User: A tyrosine flanked by acidic residues marks a helix at the binding site of this target, a DUF503 domain-containing protein from Syntrophomonadaceae. How does a 94-residue minibinder meet it?

Target sequence: MYVVYGKITLFLPYCSSLKEKRKIVLSIVDRVRKRFNVSIAEVDDHELWQRCSLGFAAVTAKHAEIESIIEAVYSSMDRHINQLQILSFHYDITRPSDK

Starting binder: SQALYNEMLGVLIEILKTGDPEKIAELARLTAEYLGVEGDPEFIDIVRDRLAIAVANDAFRALPPEEGLDAIINTSRQLLRRHRRLRAAADAAN

Predicted structure:
């Protein structure tokens, strides 16, 4: 069993309101959730309209599915490619003890 | 590598000071090298065009230079994944 978890920090240089930011964030979050059983939410920068911090986590039985999950997270941002830049994208993989 | 990252940071700082389009082209090539795709001129052109827009933006120019470079690298990684996806879709259509 594998747990993949990560944090993405986004820069939104053209965003001019929290309402506009929320539209982008909800679009990303909804697309990720449709493809995989992934927990994803804004975890910081809630009051900033030009920054967004997303945390995500998923459980999978197969190490090979981890790349598909990471690709799904990346592709959820593709339709917003002209509205955002990625300041950081960190993830790690843990295996809960088999013993 | 850290040496390449530091070189790229120096080039970005020069771009922000001077607006030199030859330095923008250099940073695009170094970014492709950092991502291991220096032999893909179509991708280098995509990065260069994106860089020209990004470095002209006031909010980007106000970032600490290290955050600006991280944005360039991480967004170029996203662009590379997208570039590969579009290429795969075109191949499947043939």

Expert: All structures and effects on binding described here are computed predictions, not laboratory measurements. The binder's fifth helix sets Gln78 and Arg81 against that tyrosine, target Tyr74, while binder Arg81 and Arg85 form salt bridges with the surrounding acids. Binder Asn74 and Thr75 hydrogen-bond to the backbone of a target strand, at Leu87 and Ile86 respectively.

User: What comes of a first step with A59S, D70A and A71V?

Expert: It ranks lower than the start, which remains the current lead. Binder Ser59 adds a hydrogen bond to target Gln50, and Val71 rests against target Phe11, Gln85 and Leu87. However, binder Arg50 and Thr75 lose their bonds to the backbone of target Leu84 and Ile86, which may outweigh the gains.

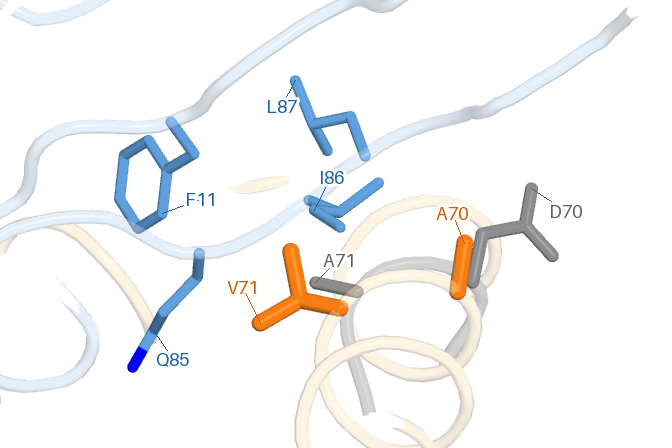
A71V and D70A near target Phe11, Gln85, Ile86 and Leu87, with old side chains gray, new ones orange and target residues blue. In every panel, a dashed line is a polar contact in that particular model; only those that persist from model to model count as bonds in the text.

User: How about I53Y, D70A and R81D?

Expert: The calculation strongly disfavors them. Binder Tyr53 gains contact with target Tyr14, but replacing Arg81 removes salt bridges to target Glu67 and Glu71. Aspartate brings a negative charge toward those acids, so repulsion plausibly contributes.

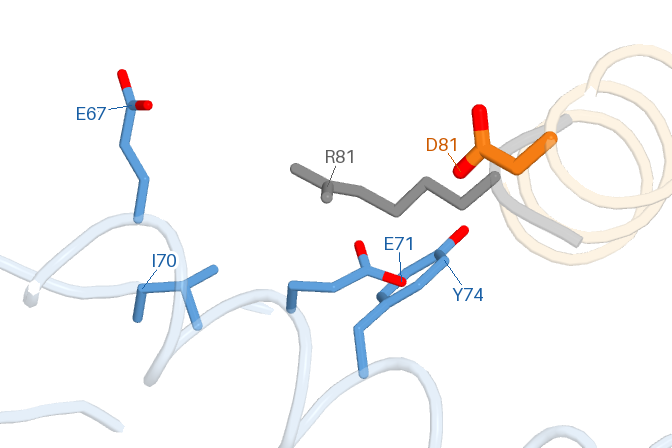
R81D beside target Glu67, Glu71 and Tyr74.

User: And A59Y with R82F?

Expert: By the model, this variant is far less likely to bind. Binder Ala59, in helix 4, sits against target Pro13 in the current lead, and Arg82 against target Asp78. Aromatic rings might crowd the first spot or suit the acid poorly, but the variant has no reliable placement to check this against.

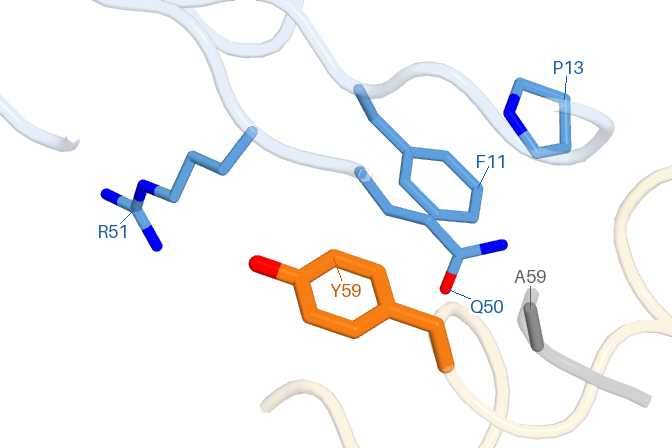
A59Y with target Phe11, Pro13, Gln50 and Arg51.

User: What do Y5W, R50Y, L63I and R82K do?

Expert: They rank far lower, and the new contacts are uncertain. Beforehand, binder Arg50 bonds to the backbone of target Ile81 and Leu84, Leu63 touches target Phe11, and Arg82 meets target Asp78, while Tyr5 has no stable contact. No single substitution can be blamed.

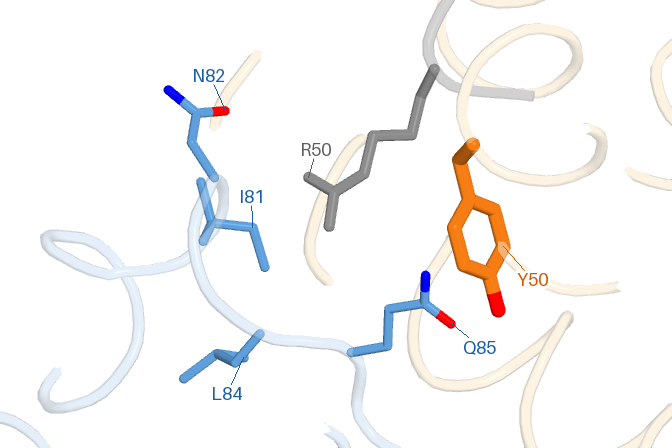
R50Y near target Ile81, Asn82, Leu84 and Gln85.

User: Suppose the step is Q78N, R81Y and R82M?

Expert: It is heavily disfavored by the calculation, with no dependable docking. All three binder positions face the target helix bearing Tyr74. Removing two positive charges opposite target Glu67, Glu71 and Asp78 probably hurts, and the shorter asparagine may also reach less far.

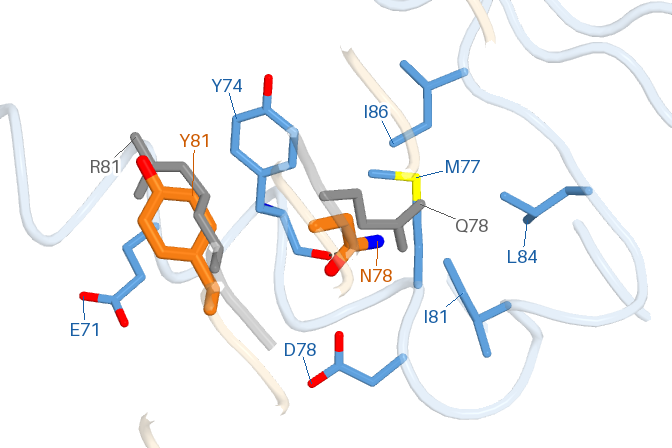
Q78N and R81Y facing target Glu71, Tyr74, Asp78 and Ile86.

User: What happens with R50Y and A71T?

Expert: The pair ranks higher and becomes the current lead. In helix 3, binder Tyr50 trades arginine's backbone bonds for packing and a hydrogen bond with target Gln85. Binder Thr71 lies against target Gln85 and Leu87, which alanine only grazes. Fuller coverage of this strand may explain the gain, though the two effects cannot be separated. Tyr50 also appears in the fourth step, so a losing group can contain a usable substitution.

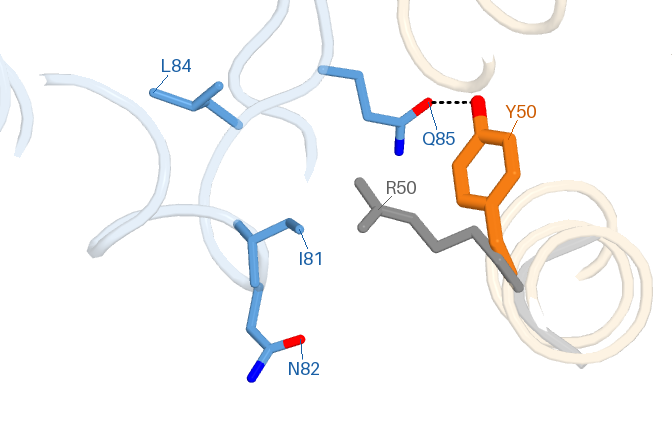
R50Y alongside target Ile81, Asn82, Leu84 and Gln85.

User: Where do Y50N and E67M land?

Expert: They rank far lower than the current lead, and the model cannot settle on a complex. Asparagine lacks the ring that binder Tyr50 lays on target Gln85, and methionine cannot keep the salt bridge from binder Glu67 to target Arg51. Either loss could matter.

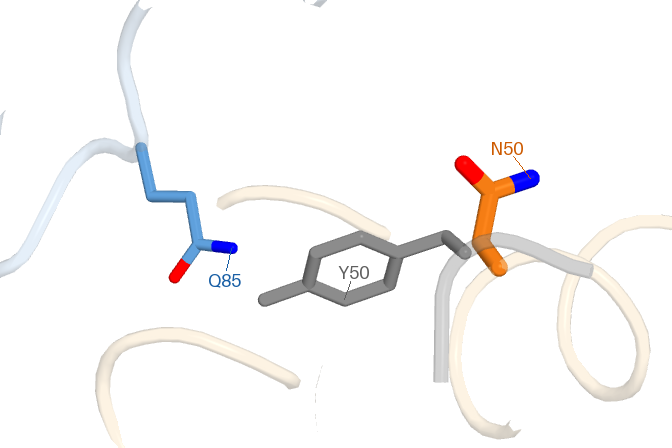
Y50N next to target Gln85.

User: What about E66R, T71M, Q78L and R87K?

Expert: The calculation favors this step, and all four substitutions carry forward. Binder Leu78 gives up glutamine's hydrogen bond to target Asp78, but adds target Met77 and Ile81 to its contacts with Tyr74 and Ile86. Binder Met71 reaches target Phe11 while keeping Gln85 and Leu87. Hydrophobic burial is the likely benefit, even though binder Ala59, Phe60 and Leu63 each lose some packing. Binder positions 66 and 87 have no lasting contact before or after.

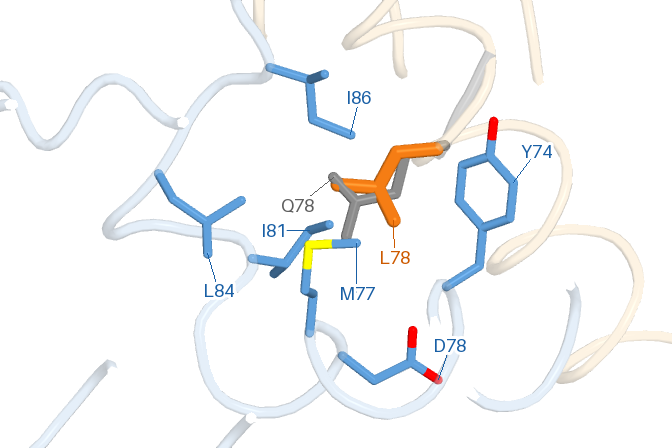
Q78L among target Tyr74, Met77, Ile81 and Ile86.

User: How do D45E and A54V fare?

Expert: The design is less likely to bind, by the model, so neither is kept. Both lie in binder helix 3, where position 45 stays clear of the target and position 54 only brushes target Gln85 with either side chain. The contacts do not explain the drop.

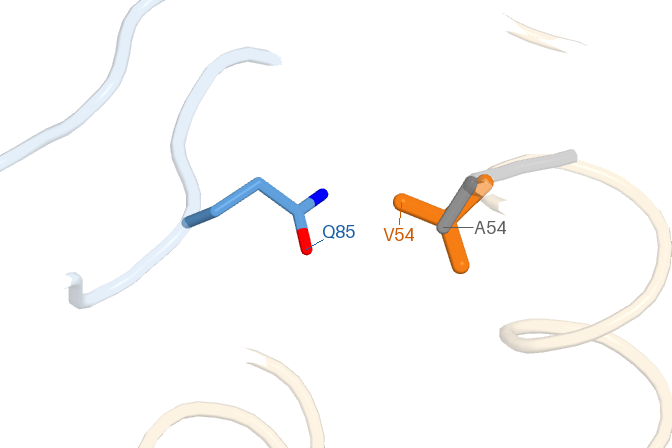
A54V near target Gln85.

User: And I53R, M71Q, R81F and R85V together?

Expert: That combination ranks far lower, with no trustworthy arrangement. In the current lead, binder Ile53 hardly reaches target Tyr14, but Arg81 and Arg85 pair with the acidic helix. Losing those charges may be costly, as may putting a polar glutamine where binder Met71 covers target Phe11 and Leu87.

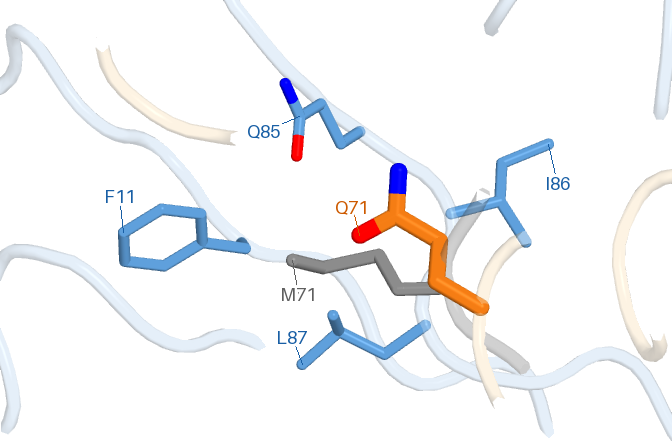
M71Q beside target Phe11, Gln85 and Leu87.

User: What follows from A54Q, M71L, R82A and R85K?

Expert: Binding becomes much less likely, by the model, and the geometry is unresolved. Branched leucine may fit differently from binder Met71, and alanine cannot match the reach of binder Arg82 to target Asp78 and Ile81. Lysine keeps the charge of binder Arg85 but lacks its broad guanidinium group, which bridges target Glu71 and Asp78. Any of these could contribute.

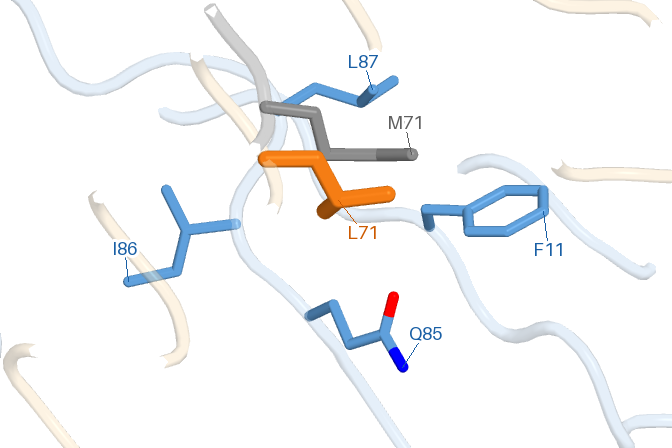
M71L with target Phe11, Gln85 and Leu87.

User: What is the effect of L35F, L78W and R81A?

Expert: The ranking is about unchanged, and the current lead stays. Binder Trp78 keeps leucine's contacts, extends to target Asp78 and Leu84, and hydrogen-bonds to Asp78 and the Tyr74 backbone. Binder Ala81 still touches target Tyr74 but forfeits the salt bridges to Glu67 and Glu71, while binder position 35 remains off the interface. A gain and a loss may be cancelling.

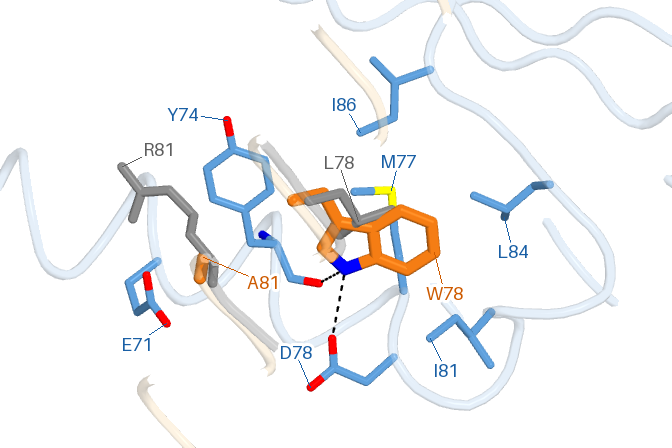
L78W and R81A by target Glu71, Tyr74, Met77, Asp78 and Leu84.

User: How does R82F with R85V compare?

Expert: It is strongly disfavored by the calculation, which finds no convincing complex. Both binder arginines contact target Asp78 in the current lead, and Arg85 also pairs with target Glu71. Nonpolar replacements would presumably leave those acids poorly partnered.

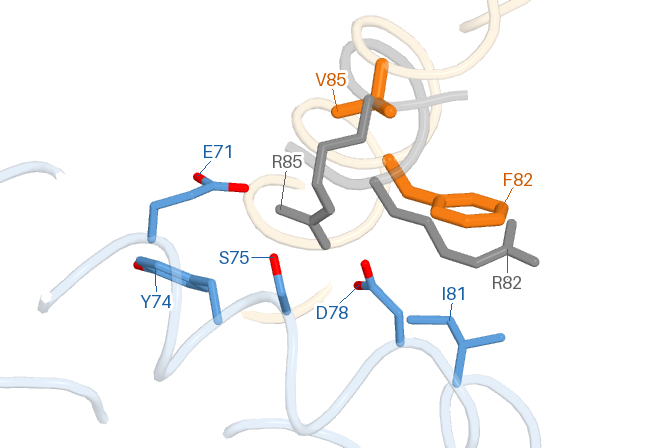
R82F and R85V opposite target Glu71, Ser75, Asp78 and Ile81.

User: What about N57D and R85N?

Expert: These rank far lower, without a reliable placement. Binder Asn57, in a loop, only skims target Phe11, Pro13 and Tyr14. Suspicion therefore falls on binder position 85, where a short, neutral asparagine cannot form arginine's salt bridges.

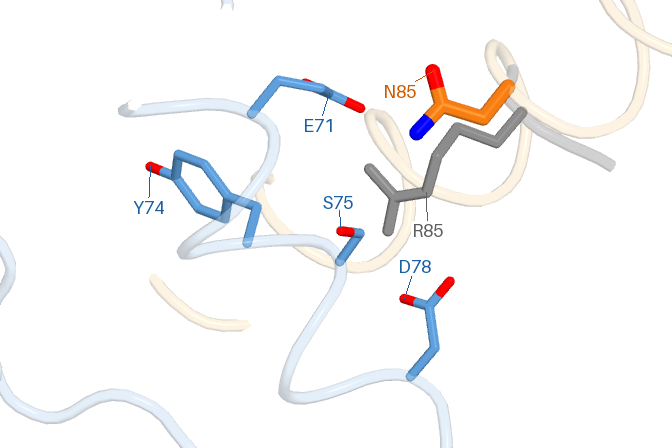
R85N, laid onto the earlier design's pose, near target Glu71, Ser75 and Asp78.

User: Take Y50F, A54Y, F60Y and R85K. What happens?

Expert: The variant is far less likely to bind, by the model, and its contacts cannot be read. Binder position 50 loses the hydroxyl suited to bonding with target Gln85, and positions 54 and 60, which just reach that residue, grow larger. Crowding is possible, as is a poorer match of lysine to the target's acids.

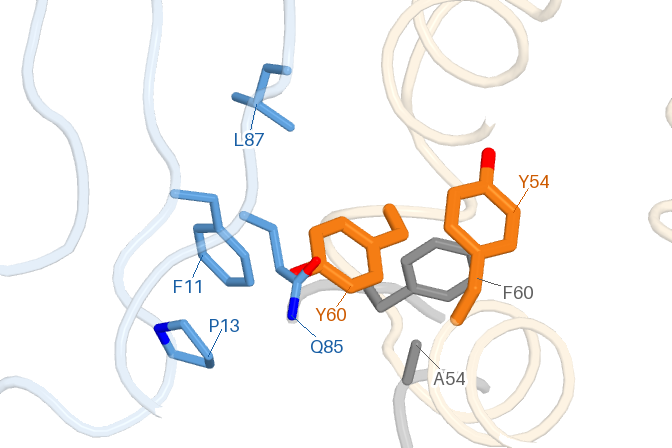
A54Y and F60Y near target Phe11, Pro13, Gln85 and Leu87.

User: What do N57D, L63F and L78W give?

Expert: This step ranks higher and becomes the current lead. Binder Phe63 reaches from its loop to target Phe11 and Leu87, where leucine has no stable contact. Binder Trp78 again adds packing on target Asp78 and Leu84 and hydrogen bonds to Asp78 and the Tyr74 backbone, now with binder Arg81 intact. Either ring may drive the gain. Binder Asp57 stays marginal, and its acceptance here suggests that R85N causes the earlier drop with N57D.

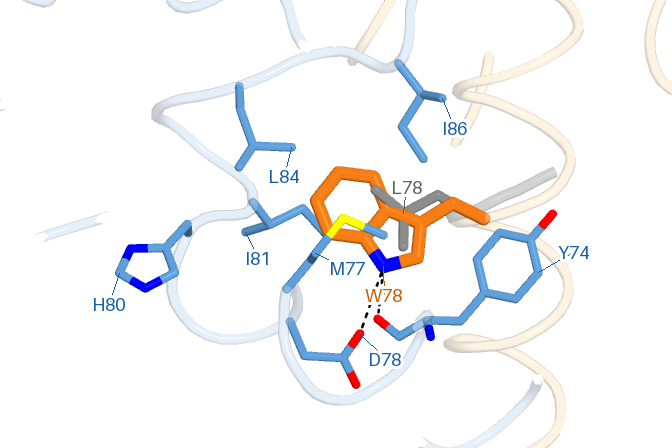
L78W among target Tyr74, Met77, Asp78, Ile81, Leu84 and Ile86.

User: And A59G, F63M, N74K and R85E?

Expert: The calculation sharply disfavors them, and the binder sits differently. Binder Gly59 and Met63 leave target Phe11 for the area around His90. Binder Lys74 lacks asparagine's bond to the target Leu87 backbone, and Glu85 loses arginine's salt bridges, probably being repelled by the acids. With the whole binder shifted, individual causes are unclear.

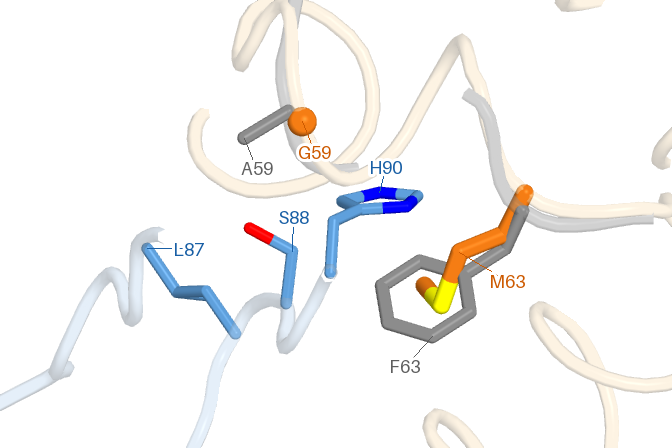
F63M and A59G, with the old binder laid onto the new pose, near target Leu87, Ser88 and His90.

User: Which design is best overall?

Expert: The one carrying R50Y, N57D, L63F, E66R, A71M, Q78W and R87K relative to the start. It ranks far higher than the starting binder, and its interface is predicted with confidence.

Final binder: SQALYNEMLGVLIEILKTGDPEKIAELARLTAEYLGVEGDPEFIDIVRDYLAIAVADDAFRAFPPREGLDMIINTSRWLLRRHRRLKAAADAAN

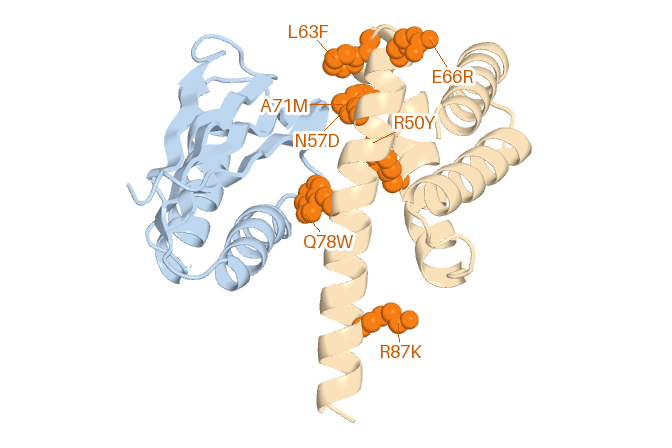
The whole final complex, with the target pale blue, the binder pale orange and side chains that differ from the start as orange spheres.

User: What does this target want from a binder?

Expert: The predictions favor a large hydrophobic side chain at binder position 78, where tryptophan covers target Tyr74, Met77, Ile81, Leu84 and Ile86 and also offers hydrogen bonding. Along the target's strands, they favor binder Met71 and Phe63 over Phe11 and Leu87, binder Tyr50 against Gln85, and binder Asn74 and Thr75 bonding to the backbone.

Opposite the acidic helix, they favor arginines at binder positions 81, 82 and 85. Every step replacing Arg82 or Arg85 ranks far lower, even with lysine, although each includes other substitutions. Losing Arg81 breaks even only in the step that also adds Trp78. By the model, the things to avoid are acidic or neutral replacements for these arginines, and extra packing that comes at the cost of hydrogen bonds to the strand's backbone.